Biochemist: The target is adenine phosphoribosyltransferase from Actinomycetota: MTSLRPEDFATTPDWPKPGVLFYDIGPVMRDAALLATTTGELIDLSRELVGDVDYVVAPEARGFLFGPALAVALGAGFIPARKPDKLPPKTSSADYALEYGVEQLHIHDHELDGARVLIHDDLLATGGTACALVELMSRAGAVAVGASFVSEIPSLAGREALAELPVAALVTLG

The starting antibody Fv, numbered sequentially along each chain, is: VH: QVQLVQSGAEVKKPGSSVKVSCKASGGNSNIRNWFISWVRQAPGQGLEWMGGIWPQYDITNYAQKFQGRVTITADESTSTAYMELSSLRSEDTAVYYCARNQAPVPMDVWGQGTTVTVSS VL: DIQMTQSPSSVSTSVGDRVTITCRASQDINEYVAWYQQKPGKAPKLLIYDADILHSGVPSRFSGSGSGTDFTLTISTLQPEDFATYYCQQDNEYPWTFGGGTKVDIK

Here is the predicted structure of the unmutated complex.
Amino acid sequence: MTSLRPEDFATTPDWPKPGVLFYDIGPVMRDAALLATTTGELIDLSRELVGDVDYVVAPEARGFLFGPALAVALGAGFIPARKPDKLPPKTSSADYALEYGVEQLHIHDHELDGARVLIHDDLLATGGTACALVELMSRAGAVAVGASFVSEIPSLAGREALAELPVAALVTLG
Amino acid sequence: QVQLVQSGAEVKKPGSSVKVSCKASGGNSNIRNWFISWVRQAPGQGLEWMGGIWPQYDITNYAQKFQGRVTITADESTSTAYMELSSLRSEDTAVYYCARNQAPVPMDVWGQGTTVTVSS
Amino acid sequence: DIQMTQSPSSVSTSVGDRVTITCRASQDINEYVAWYQQKPGKAPKLLIYDADILHSGVPSRFSGSGSGTDFTLTISTLQPEDFATYYCQQDNEYPWTFGGGTKVDIK
């Protein structure tokens, strides 16, 4: 099976703002063989990184692409995390706004006392989202024991933002 | 680490053109997925964005002030971007910088600057 | 074009002081403001982007805040090496535009 490569992603310029390049994992998701390979490699990477965990925590929306399958394979529960709703202004139609609707998952302080969690997302860029998830889990009483990603852009220093954790990613972009 | 190295200083006469190069080197210097901007600074003045290019798509964006006089191009095979400014005037005397965007970070790497002096 | 109005145009201050620089956009630009430091004869250096995200390698005494139209760069404890000119820049829409700059002089 062919391993995941940077060339397997599509790109869109000037999204969500001018000067930004959006990496689109859609081609990976639509290719059955590549999807299977990527899922298997992510599972192996994560298992090697952290061993046993009680939960996998991933942010919407793209953390949900592999997060549940990863949790199932690790024998863990899956915690979907929603970030605060910051919908872009409608620029074209209600269709755009409908695609980005967000509900925040409510986890109370200490609800997860003693749980070990793996932080997961599709892309490690600056590390801001992952750091927010580490903090969220800490407030719930859980301990983040590592973070695994499908891809990373190393020049954005996300690993430095997560220096307290083991971090792994399948492919390097950028 | 990634560096942007620009061509050397130029002295030009009014009405002529200048073409400044900006070569990426070091690290992963593949400019295909970058947005490369050109920013100038006249002596004692602030920063002024001129335009930029997505090399992969050959998509350019220009500030209206420079539309028609500036041409921004890129050559992926040499990892080099170019800015050509035509119909030069004395007020085009400035230091010209190239800079890279790496999503989501804006202009995070800058060239050293190229001084262009327009005088008769 | 979005106008970025930066104030003050200059400030003289002492090592150890808190310095606050403000920038106002002519329209709502969400959080899409970057801050740059420029020393004489050098290219600008990115400090802060998306209003409040500190760029890698930038000292923690630098911070940014704001959203919408009003933005602030703060230097909590000024150091001798912080003598420079500071620029805000919006990247909400093309053309990208800069503020007029704030020169910070060490007294």

Structural biologist: Every structure and binding outcome here is a computed prediction, not an assay result.

Biochemist: What is the expected effect of VH p.Phe35Thr with VH p.Tyr57Leu?

Structural biologist: They are expected to diminish binding, so the parent sequence stays. In the parent, VH Phe35 rests on target Gly19, while VH Tyr57 lies against target Pro13 and hydrogen-bonds to Thr11. Leucine's side chain cannot hydrogen-bond, which may matter, but the variant cannot be placed reliably and either mutation could be responsible.

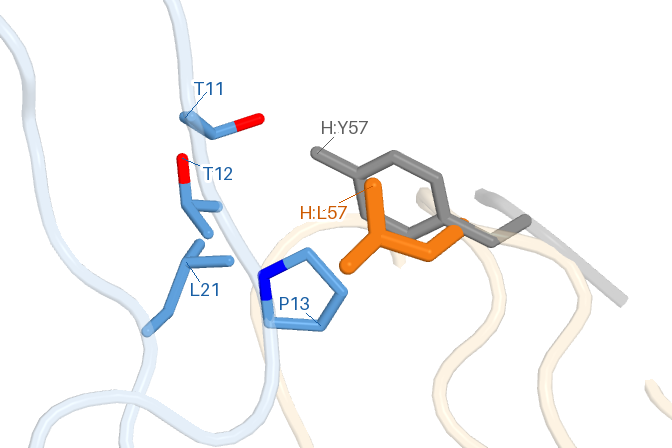
VH p.Tyr57Leu is overlaid on the parent's pose near target Thr11, Pro13 and Leu21, with the old side chain gray, the new one orange and target residues blue. Throughout, dashed lines are the polar contacts of just the one model drawn; the text goes by what most predictions agree on, which may be fewer bonds.

Biochemist: How does VH p.Asn33Asp rank against the parent sequence?

Structural biologist: Above it in predicted binding, so it becomes the parent. In CDR-H1, Asn33 lies against target Leu21. Aspartate keeps that contact and adds packing and a hydrogen bond with target Tyr23. A carboxylate is a good acceptor for a tyrosine hydroxyl, which plausibly explains the gain.

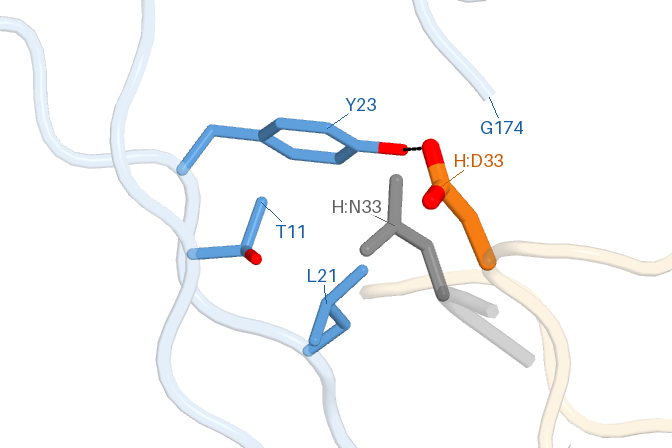
VH p.Asn33Asp is shown with target Thr11, Leu21, Tyr23 and Gly174.

Biochemist: Does VH p.Asn101His with VL p.Tyr94Trp bind more or less avidly?

Structural biologist: Far less avidly, by prediction. Both original residues hydrogen-bond to the backbone of target Gly19, and VL Tyr94 also bonds to target Asp14 and packs against it and Pro18. Larger rings may crowd this loop, though the new contacts are uncertain.

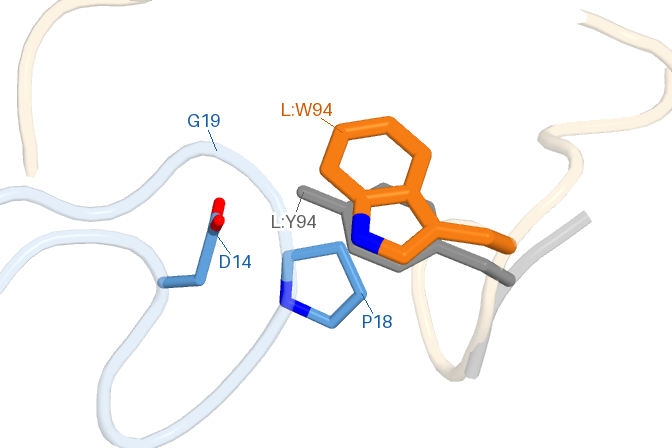
VL p.Tyr94Trp is shown with target Asp14, Pro18 and Gly19.

Biochemist: Would VH p.Asn101Met with VL p.Glu31Met raise or lower binding?

Structural biologist: Lower it, the model suggests. VH Met101 still meets target Gly19 but lacks asparagine's amide and loses the backbone hydrogen bond. Packing also disappears between VH Ala103 and target Leu21, and between VL Asp91 and target Lys17. VL position 31 has no stable contact in parent or variant, so I suspect the VH mutation.

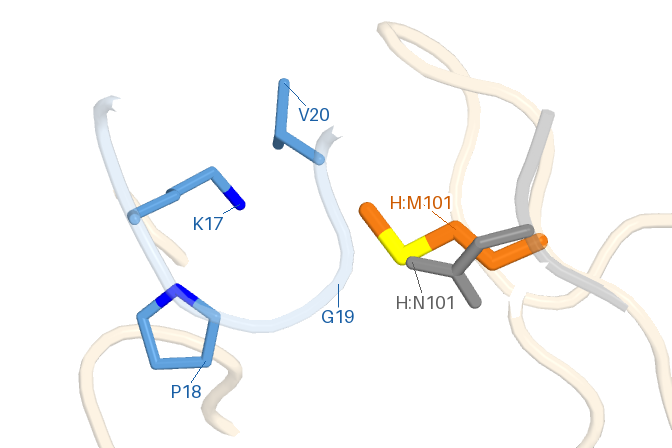
VH p.Asn101Met is shown with target Lys17, Pro18, Gly19 and Val20.

Biochemist: Is VL p.Asp50Arg with VL p.Tyr94Ser a gain, a loss or neutral?

Structural biologist: A large predicted loss, with no dependable binding geometry. VL Asp50 forms a salt bridge with target Lys17, and arginine would put like charges together. Serine is probably too short to replace the tyrosine's contacts. Either could be enough.

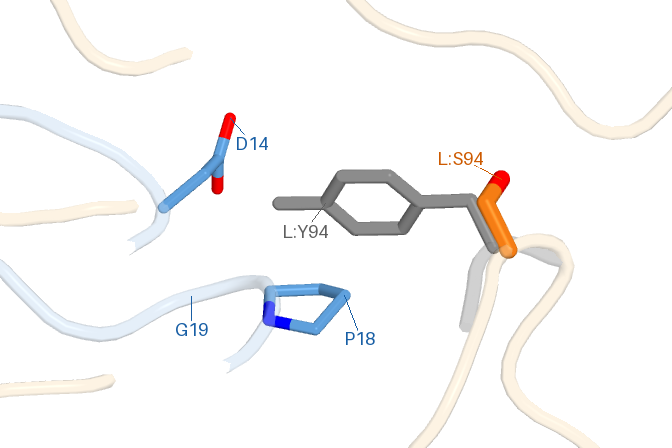
VL p.Tyr94Ser is overlaid on the parent's pose near target Asp14, Pro18 and Gly19.

Biochemist: How would you categorise VH p.Trp54Asn with VL p.Asp52Gln?

Structural biologist: As strongly affinity-reducing in the prediction. VH Trp54 in CDR-H2 spans target Pro13, Asp14, Gly19, Val20 and Leu21, and hydrogen-bonds to Asp14. Asparagine could hardly cover that surface. VL Asp52 has no lasting contact, making the tryptophan's removal the likelier cause, although the variant's placement is unresolved.

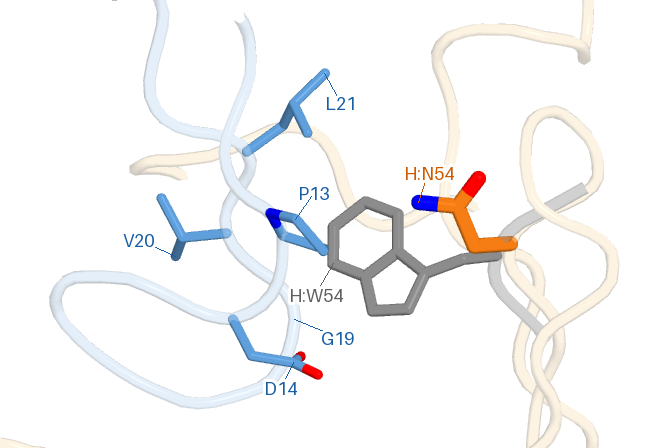
VH p.Trp54Asn is overlaid on the parent's pose near target Pro13, Asp14, Gly19, Val20 and Leu21.

Biochemist: What should VH p.Tyr57Arg with VL p.Tyr32Phe do to binding?

Structural biologist: They are expected to diminish it greatly, leaving no trustworthy complex. Arginine can donate hydrogen bonds, but may not mimic VH Tyr57's ring against target Pro13. VL Tyr32 lies along target Lys17, and phenylalanine removes only its hydroxyl. I cannot separate their effects.

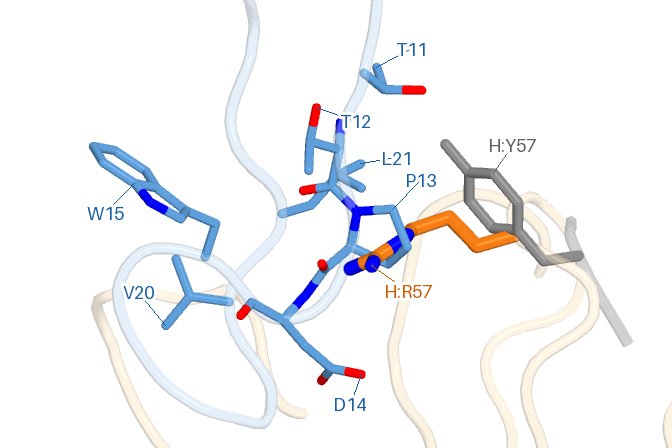
VH p.Tyr57Arg is overlaid on the parent's pose near target Thr11, Pro13, Asp14 and Leu21.

Biochemist: Where does VH p.Asn61Leu with VL p.Tyr94Leu rank?

Structural biologist: Far below the parent sequence in predicted binding. VH Asn61 only grazes target Asp14, whereas VL Tyr94 hydrogen-bonds to it. Two leucines would leave that carboxylate with greasy neighbours, a plausible penalty, but the model settles on no clear arrangement.

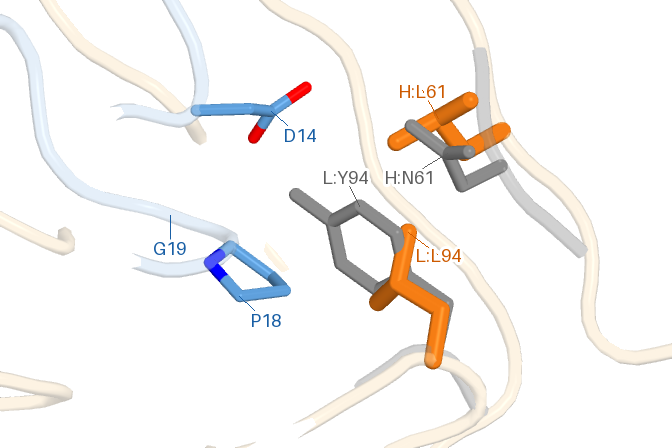
VL p.Tyr94Leu and VH p.Asn61Leu are overlaid on the parent's pose near target Asp14, Pro18 and Gly19.

Biochemist: Is VH p.Asn28Phe with VL p.Ser56Gln more or less avid?

Structural biologist: About equally avid, as modelled, so the parent sequence stays. VH Asn28 brushes target Gly174, while phenylalanine packs against Pro154 and Thr172. VL Ser56 skims target Ala157, and glutamine also reaches Leu156 and Glu160, just as lightly. VH Asp33 and Gln102 gain packing too, yet the added contacts bring no clear benefit.

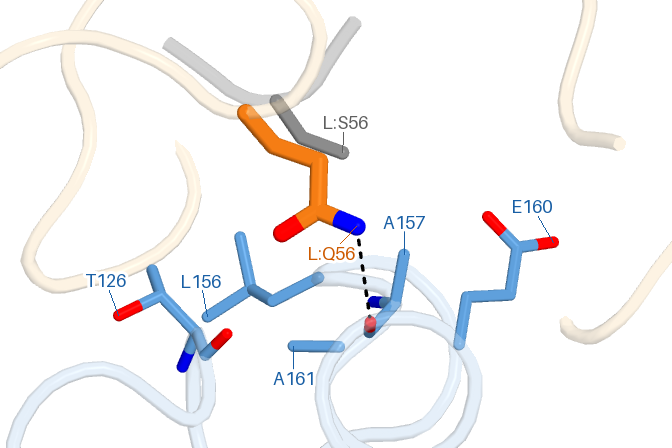
VL p.Ser56Gln is shown with target Leu156, Ala157 and Glu160.

Biochemist: Would VH p.Ala103Ile with VL p.Tyr32Val raise or lower binding?

Structural biologist: Most likely lower it sharply, according to the prediction. VH Ala103 in CDR-H3 sits against target Val20 and Leu21, where branched isoleucine may not fit. Valine removes the VL ring beside target Lys17. Without a credible model of the complex, both explanations remain tentative.

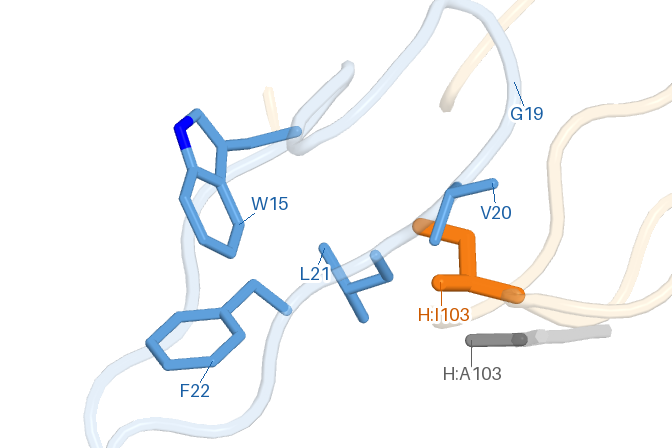
VH p.Ala103Ile is overlaid on the parent's pose near target Gly19, Val20 and Leu21.

Biochemist: Gain, loss or neutral for VL p.Tyr94Thr alone?

Structural biologist: A large computed loss, this time attributable to one CDR-L3 position. The variant's placement is uncertain, but threonine's hydroxyl sits close to the backbone and probably cannot reproduce tyrosine's reach to target Asp14 and Gly19, or its cover over Pro18.

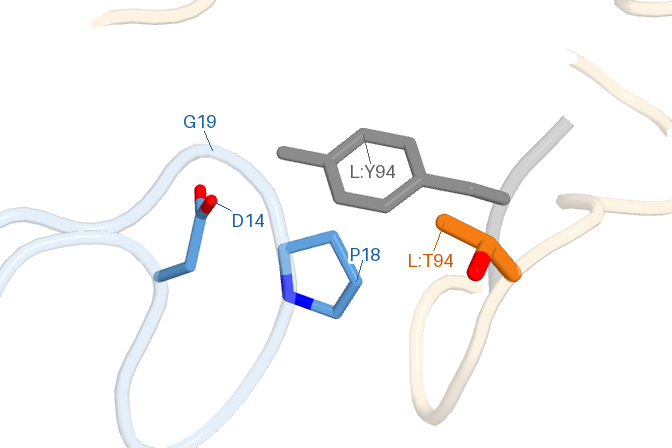
VL p.Tyr94Thr is shown with target Asp14, Pro18 and Gly19.

Biochemist: And which category fits VL p.Tyr94Lys?

Structural biologist: Strongly affinity-reducing, by prediction. Lysine could in principle pair with target Asp14, but no convincing complex emerges. Considering every replacement here, I infer that the site needs tyrosine's particular combination of ring shape and hydroxyl position.

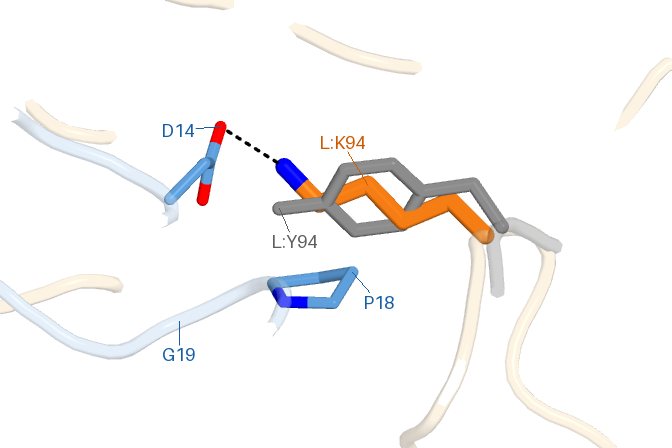
VL p.Tyr94Lys is shown with target Asp14, Pro18 and Gly19.

Biochemist: What is expected from VH p.Gln56Arg with VH p.Pro104Phe?

Structural biologist: Enhanced binding is expected, and both enter the parent sequence. VH Gln56 only brushes target Thr11, whereas the longer arginine packs against it. VH Pro104 contacts target Leu156, and phenylalanine extends that to Ala125 and Thr126. VH Tyr57 gains packing on target Leu21 while VH Ala103 loses it, and Tyr57 gives up its bond to the Thr11 backbone. Broader packing may outweigh those losses, but neither mutation is isolated.

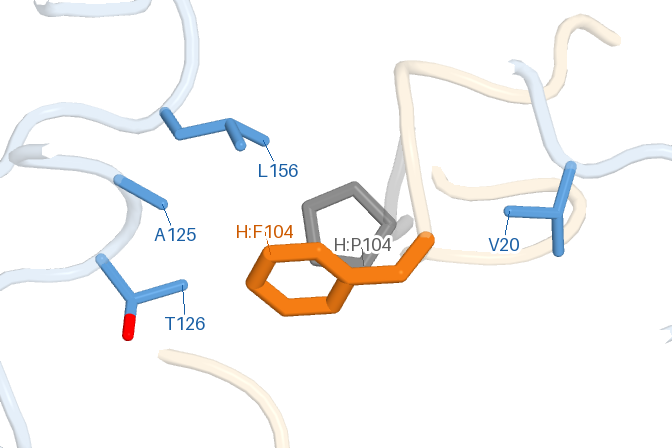
VH p.Pro104Phe is shown with target Val20, Ala125, Thr126 and Leu156.

Biochemist: How does VH p.Phe35Asn with VH p.Gln102Val rank?

Structural biologist: Above the parent sequence in predicted binding, so both are kept. VH Asn35 makes only faint contact with target Gly19, so phenylalanine's ring is apparently dispensable in this combination. VH Val102 trades glutamine's packing on target Ile153 and hydrogen bond to Ser155 for hydrophobic contact with Leu156.

Elsewhere, VH Val2 meets target Ser155, VH Arg100 hydrogen-bonds to that serine's backbone, and VH Trp34 bonds to the backbone of target Gly174, while VH Phe104 leaves target Thr126. The benefit may come from this resettling, with the credit undivided between the mutations.

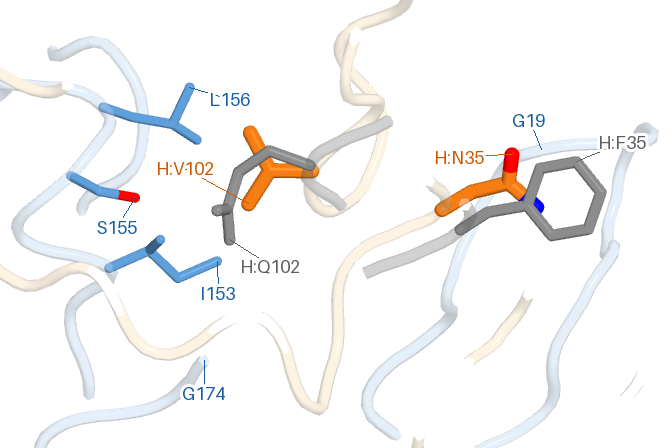
VH p.Gln102Val and VH p.Phe35Asn are shown with target Gly19, Ile153, Ser155, Leu156 and Gly174.

Biochemist: Which design is best overall?

Structural biologist: That last one, which has a confidently modelled interface and ranks far above the start in predicted binding. It carries VH p.Asn33Asp, p.Phe35Asn, p.Gln56Arg, p.Gln102Val and p.Pro104Phe: VH: QVQLVQSGAEVKKPGSSVKVSCKASGGNSNIRDWNISWVRQAPGQGLEWMGGIWPRYDITNYAQKFQGRVTITADESTSTAYMELSSLRSEDTAVYYCARNVAFVPMDVWGQGTTVTVSS VL: DIQMTQSPSSVSTSVGDRVTITCRASQDINEYVAWYQQKPGKAPKLLIYDADILHSGVPSRFSGSGSGTDFTLTISTLQPEDFATYYCQQDNEYPWTFGGGTKVDIK

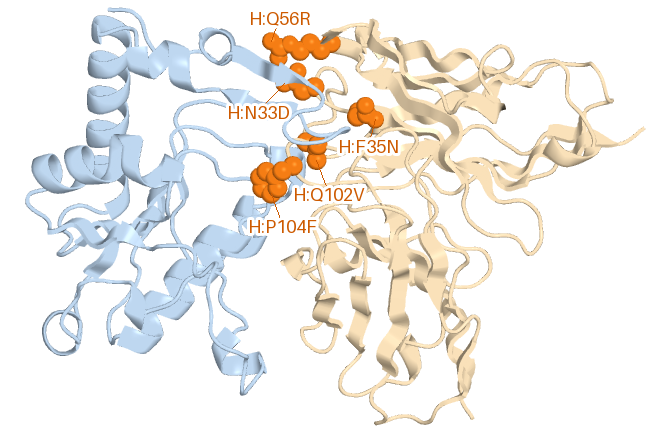
The final complex is shown with the target pale blue, the binder pale orange and the mutated side chains as orange spheres.

Biochemist: What does this target want from a binder?

Structural biologist: The predictions favor a close fit around the target stretch from Thr11 to Tyr23. That means aromatics with hydrogen-bonding groups at VH Trp54, VH Tyr57 and VL Tyr94, an amide at VH Asn101 for the Gly19 backbone, and a small residue at VH Ala103. Target Lys17 is met by acidic VL Asp50 and Asp91 and the ring of VL Tyr32, while VH Asp33 supplies an acceptor for target Tyr23.

Around target Ala125 and Leu156, the predictions favor hydrophobic VH Val102, Phe104 and Val105, with VH Arg100 bonding to target Ser155. They argue most directly against replacing VL Tyr94. From paired mutations, they also caution against shrinking VH Trp54, enlarging VH Asn101 or Ala103, and placing positive charge beside target Lys17.